Substitutions in a nanobody against a Limnobacter M23 peptidase domain

The target was a peptidase M23 domain-containing protein from Limnobacter, possibly just one domain of it: MDFNIEANSHVYSPVFGKVVRIAAPYKSDDRFKGLVIEGLGRYEGYQIKLFYVDPHKEIVGRTVKQGETIGTAQDLTIKYPSITNHVHFEITLNGEQIDPSRFLQEEALCKN

The binder started as this nanobody, numbered sequentially along its chain: QVQLVETGGGLVQAGGSLRLSCATSGFIFDFFAMGWYRQAPGKERELVASINADGDTNYADSVKGRFTISRDNAKNTISLEMNSLKPDDTAVYYCNIIPFVGNRPKNWGQGTQVTVSS

In silico complex, binder last:
Amino acid sequence: MDFNIEANSHVYSPVFGKVVRIAAPYKSDDRFKGLVIEGLGRYEGYQIKLFYVDPHKEIVGRTVKQGETIGTAQDLTIKYPSITNHVHFEITLNGEQIDPSRFLQEEALCKN
Amino acid sequence: QVQLVETGGGLVQAGGSLRLSCATSGFIFDFFAMGWYRQAPGKERELVASINADGDTNYADSVKGRFTISRDNAKNTISLEMNSLKPDDTAVYYCNIIPFVGNRPKNWGQGTQVTVSS
């Protein structure tokens, strides 16, 4: 699921969790990054994957609170000049994909 | 369908108190961080208080020590206790989620008017 966002805007952790790795959306294009967060506490069993985020330095291995900044949105227009810029979001619970419609408030989106 | 219903606003003299309430439905309330926003005439809507699902709070400098946000996950509600109110607190107050991507939410309630007279 994609959330529209301006490049260089702050991105915040959706959950209390641990950042377990840097994610790579493309095999052959290393300009684009993301991160994977494993939920802790009330979020136990959740995994969050975000693409098109520049992570904060040295964030892998850190525990982050819900709402803590984790990086900034990347500029997809360097690869897709006409694209609406966004962050890609995936969520699983106990290894199973969850319907991200619970986050659709941003996706149902712009009245325009 | 996401619904947000703000209540508890009114007219109050400076130094007075009000308690706002927000009833929510149509989303997994206890997954999200929640906040109170306000919008004064001619100004942008601003976040004044937030509370995450674990109960950690944050406040704008202009309201620290005077406003208290709280949440009730069993009732899917958040509240804002406002003390020592000032004329500068006059605004329409709104509740919403705190989005994780830096954008403001797109679904808003009607808000509740708070008017503080001198």

Every structure and binding outcome here is a computational prediction, and none comes from an assay.

The first variant combined F32Y in CDR1 with R104Y in CDR3, and the calculation disfavored it. The binder's F32 had packed against F103 of the target. As tyrosine, it lay against the target's L104 instead and hydrogen-bonded to that residue's backbone, while the binder's Y104 only grazed the target's C110. The pose shifted, so the new bond may have come at the expense of the original fit. The starting design remained the template.

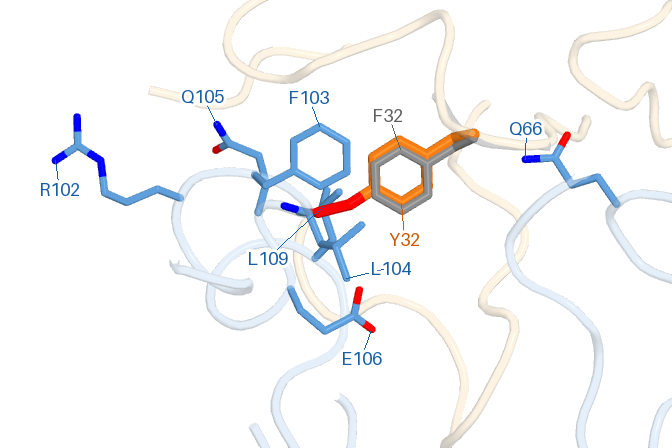
F32Y near the target's F103 and L104, with the old side chain in gray, the new one in orange and target residues in blue. Here and below, any dashes link polar atoms that lie close in one sampled model; the text counts only contacts that most of the models share.

With F31M and N107Q, computed binding went down. The binder's F31 had nestled among the target's V15, Y43, Y46, I91 and F103. Methionine kept the backbone hydrogen bonds to Y43 and Q66 but lost V15 and I91, suggesting that a flexible chain filled this hydrophobic pocket less well than a ring. The binder's position 107 stayed peripheral, and its F100 stopped packing against the target's Y12.

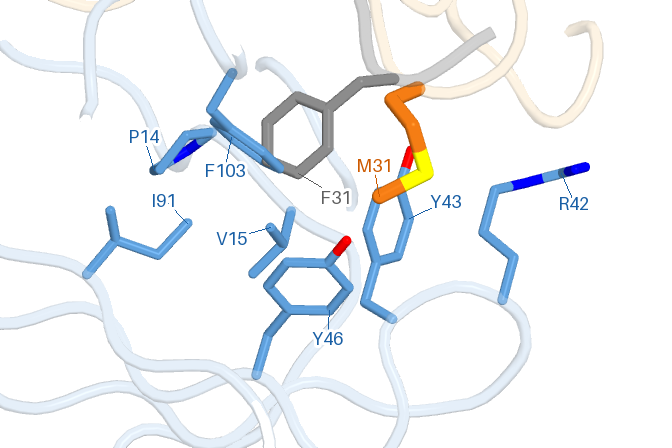
F31M among the target's V15, Y43, Y46, I91 and F103.

Next came I28D, A33P, A53G and P105G, which together ranked far lower. No reliable pose emerged. Of the replaced residues, only A53 had made substantial contact, with the target's R42 and Q66. Proline restricts a backbone and glycine loosens it, so the loops may have changed shape, but no single substitution could be blamed.

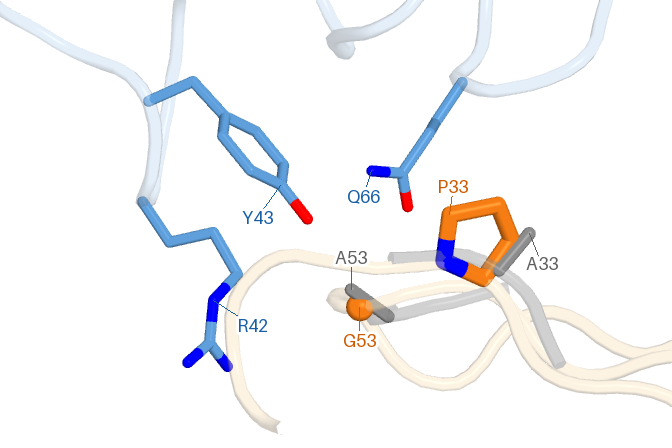
A53G and A33P beside the target's R42, Y43 and Q66.

D54E with N103R was expected to hurt. In CDR2, glutamate preserved the salt bridge that D54 had made with the target's R42. In CDR3, arginine rested against the target's N4 but lacked the asparagine's hydrogen bond to its backbone. The binder's F31 also lost touch with the target's Y46. Those losses offered a plausible explanation, and the template stayed as it was.

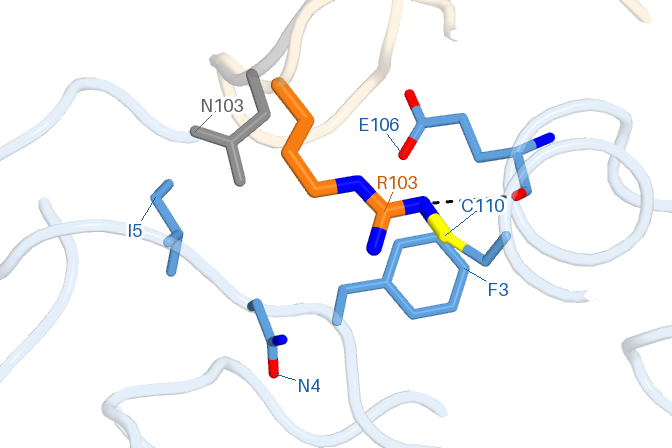
N103R near the target's F3, N4 and I5.

A variant carrying I28N, A53S, P105G and K106R was strongly disfavored. The model could not place it with confidence. The binder's A53 had sat against the target's R42, while the other replaced residues had made little or no contact, so the contacts left the cause unclear. Both variants containing P105G had also made position 28 polar, which kept those effects entangled.

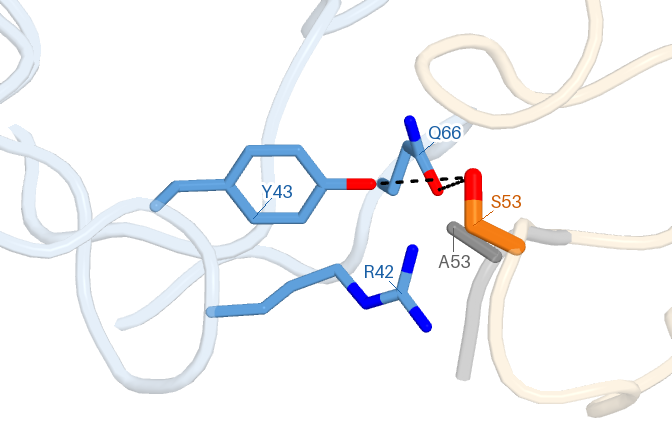
A53S beside the target's R42, Y43 and Q66.

Computed binding fell sharply with F31S, D54I, F100L and N107L. There was no dependable pose to inspect, but much had been removed. Serine took away the binder's F31 ring, and isoleucine could not form a salt bridge with the target's R42. Leucine replaced the F100 ring, which had packed against the target's F3, Y12, P14 and F89. Any of these losses could have mattered.

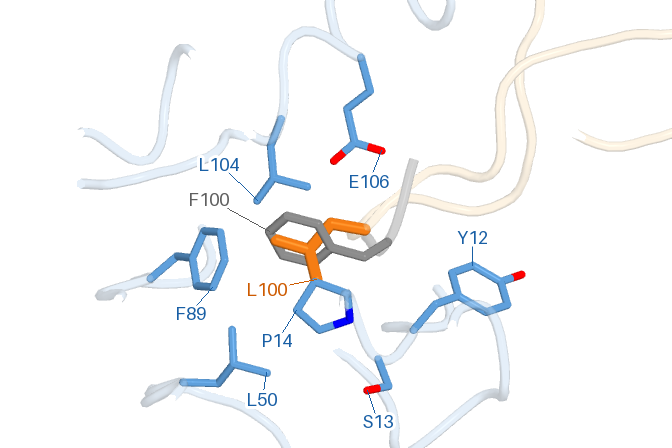
F100L near the target's Y12, P14, L50 and F89.

The CDR3 pair P99T and V101I was favored by the calculation. Threonine, like the proline before it, only brushed the target's Y12. Isoleucine kept valine's contact with the target's F3 and exchanged V87 for I5. Between them, the binder's F100 gained the target's L50 and V87, giving up its packing on Y12 but keeping their backbone hydrogen bond. The pair seemed to have settled the ring better among hydrophobic residues, and this variant became the template.

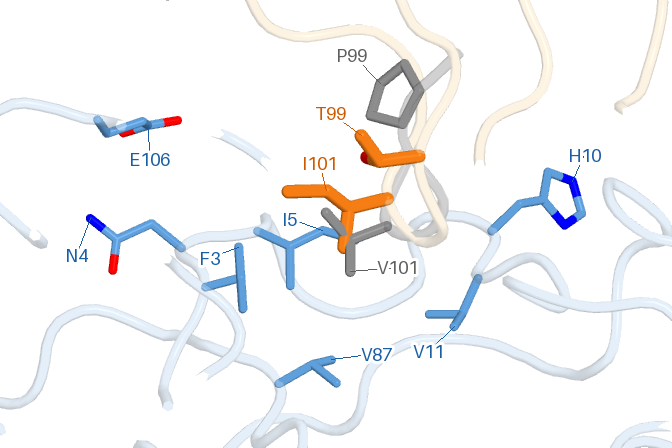
V101I and P99T near the target's F3, I5, V11 and V87.

On that template, A53G, D54A, F100L and K106L ranked much lower. The binding pose was left uncertain. Alanine removed the charge that had paired with the target's R42, and leucine offered less surface than F100 to the target's F3, P14, L50, V87 and F89. Both variants with F100L had also removed the acid at position 54, so the two losses could not be separated.

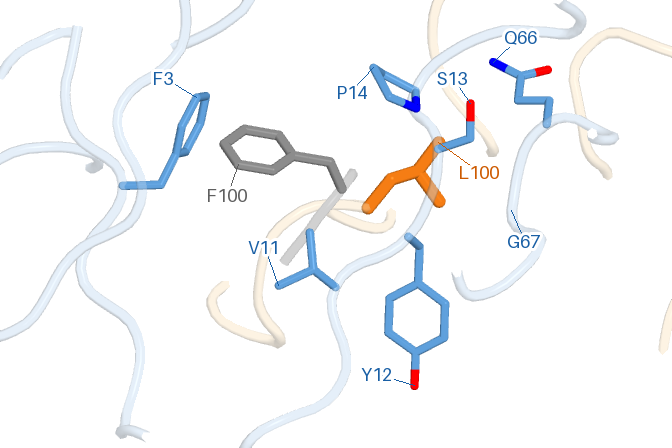
F100L near the target's F3, V11, Y12 and P14.

D30Y with A53G left computed binding essentially unchanged. The binder's D30 had only skimmed the target's R42 and Y43, whereas tyrosine packed against R42 and made a backbone hydrogen bond to it. Glycine lost alanine's packing on R42 but kept the backbone bonds to the target's R42 and Q66. Gain and loss may have canceled, and the pair was not adopted at this point. Evidently A53G could be tolerated, at least alongside Y30.

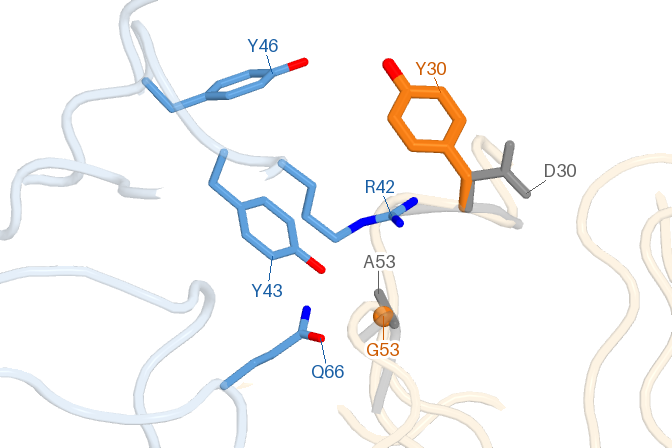
A53G and D30Y beside the target's R42, Y43, Y46 and Q66.

The combination of D54K and R104F was expected to hurt badly. It yielded no trustworthy pose. Lysine put a positive charge where aspartate had paired with the target's positive R42, making repulsion a likely cause. The binder's R104 had made only glancing contact with the target's F3, although an effect of phenylalanine there could not be excluded.

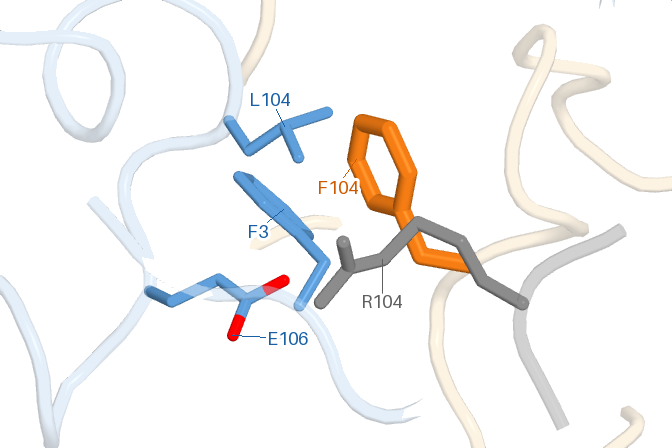
R104F near the target's F3, L104 and E106, with the variant laid onto the earlier design's pose.

The calculation strongly disfavored A33P, N52R, D56E and R104K together. Again the pose was unresolved. The binder's N52 had packed against the target's Q66 and hydrogen-bonded to its backbone, a close fit that the much longer arginine might not reproduce. The other positions had been marginal contacts, though proline at 33 could also have strained the backbone.

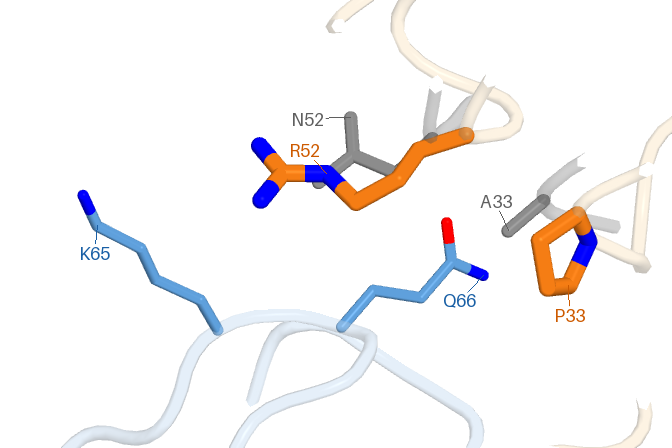
N52R and A33P beside the target's K65 and Q66.

G26A and I28A in CDR1 sent computed binding far down. In this template, unlike the starting design, the binder's I28 packed against the target's F103 and shared a backbone hydrogen bond with it. Neither alanine held a steady contact. The binder's F27 took up packing on F103, while its N52 lost the bond to the target's Q66 backbone. Losing isoleucine's bulk or glycine's flexibility may have rearranged the loop.

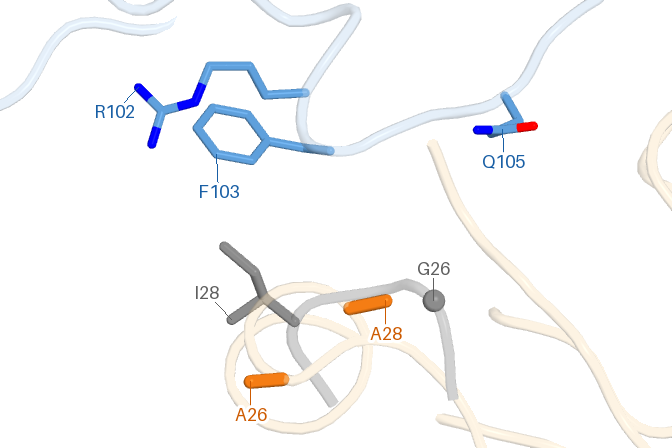
I28A and G26A near the target's R102, F103 and Q105.

D30Y and A53G returned, now with R104N and P105T, and the variant ranked higher. Y30 and G53 engaged the target as they had before. The binder's N104 had no steady contact, but T105 packed against the target's L109, where proline had held no lasting contact. Since D30Y and A53G had been neutral on the same template, the gain pointed to the CDR3 pair, perhaps through a backbone freed from proline. All four substitutions entered the template.

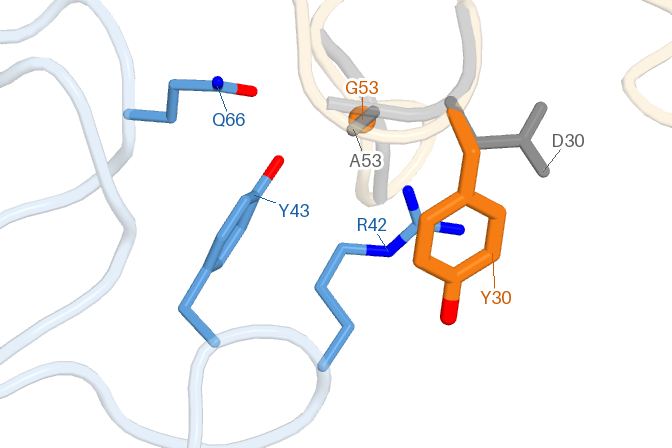
A53G and D30Y next to the target's R42, Y43 and Q66.

F32R with D54E ranked far below the new template. No convincing pose was found. The binder's F32 had been packing against the target's F103 and L104, a hydrophobic surface poorly suited to a charged side chain. Glutamate at 54 had earlier kept the salt bridge to the target's R42, so suspicion fell more on the arginine, although that earlier variant had also ranked lower.

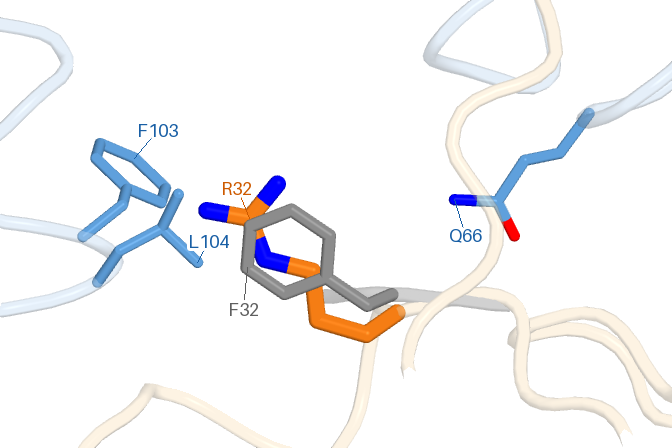
F32R near the target's Q66, F103 and L104, with the variant laid onto the earlier design's pose.

For F31L and I101Y, computed binding dropped steeply. The model gave no firm placement. Leucine remained hydrophobic but lacked the flat ring that had fitted among the target's V15, Y43, Y46, I91 and F103. Tyrosine added bulk and a hydroxyl where the binder's I101 had lain against the target's I5. An underfilled pocket, a crowded neighboring site or both could have been responsible.

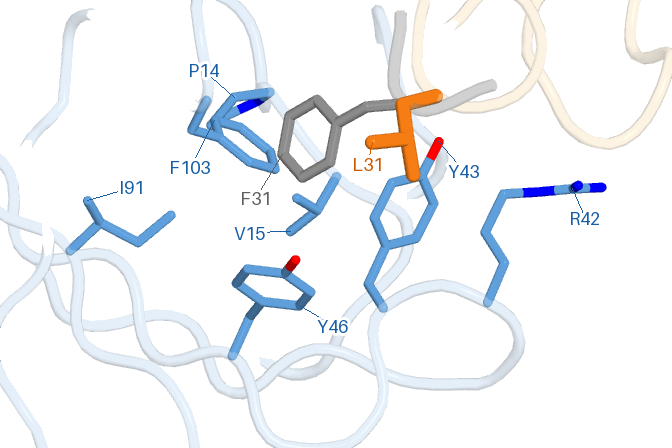
F31L among the target's V15, Y43, Y46, I91 and F103.

Y30W and A33T were expected to help. Tryptophan gave up the backbone hydrogen bond to the target's R42 but packed across R42, Y43 and Y46, a surface well suited to a broad aromatic ring. Threonine, like alanine, scarcely reached the target's Q66. Elsewhere, the binder's K106 gained hydrogen bonds to the backbone of the target's E107 and A108, while its F27 left the target's L104. The wider packing plausibly contributed, though neither substitution was tested alone, and both were kept.

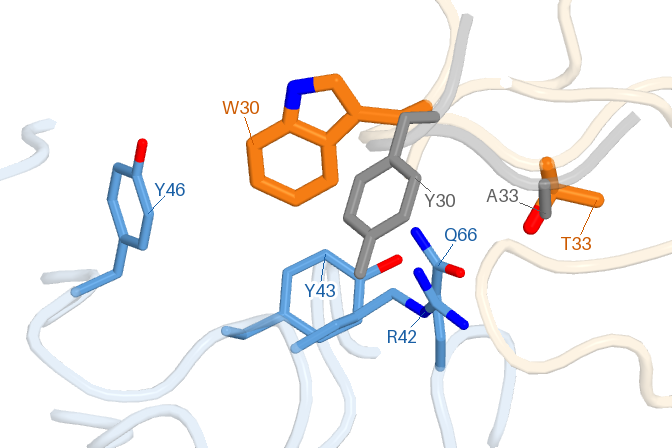
Y30W and A33T beside the target's R42, Y43, Y46 and Q66.

That variant was the best overall, ranking far higher than the start, with a confidently predicted interface. It carried D30W, A33T, A53G, P99T, V101I, R104N and P105T: QVQLVETGGGLVQAGGSLRLSCATSGFIFWFFTMGWYRQAPGKERELVASINGDGDTNYADSVKGRFTISRDNAKNTISLEMNSLKPDDTAVYYCNIITFIGNNTKNWGQGTQVTVSS

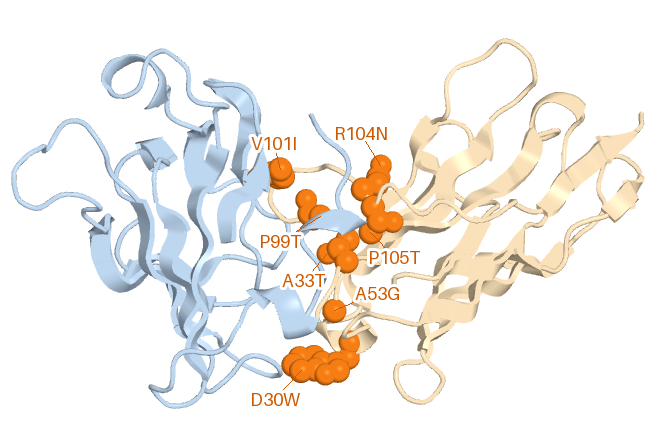
The final complex, with the target in pale blue, the binder in pale orange and side chains that differ from the start as orange spheres.

Taken together, the predictions favored a binder built around aromatic anchors. F31 occupied the pocket lined by the target's V15, Y43, I91 and F103, with W30 covering R42, Y43 and Y46. The binder's hydrophobic I28 lay against the target's F103, and its F32 against F103 and L104. In CDR3, F100 sat among the target's F3, V11, P14, L50, V87 and F89, while I101 supplied a branched aliphatic chain against F3 and I5.

Around that core, the predictions favored a compact polar CDR2, with N52 bonding to the target's Q66 backbone, a small residue at 53, and aspartate at 54 facing the target's R42. They also favored the variants with threonine replacing the binder's prolines at 99 and 105. In the final model, binder residues 103 to 106 ran along the target's C-terminal stretch, hydrogen-bonding to the backbone of E107, A108 and C110.

The changes to avoid, by these calculations, were replacing the phenylalanines at binder positions 31, 32 or 100, removing or reversing the charge at 54, making 28 small or polar, and putting proline at 33 or arginine at 52. Each appeared only alongside other substitutions, so these remained warnings drawn from combinations rather than established individual effects.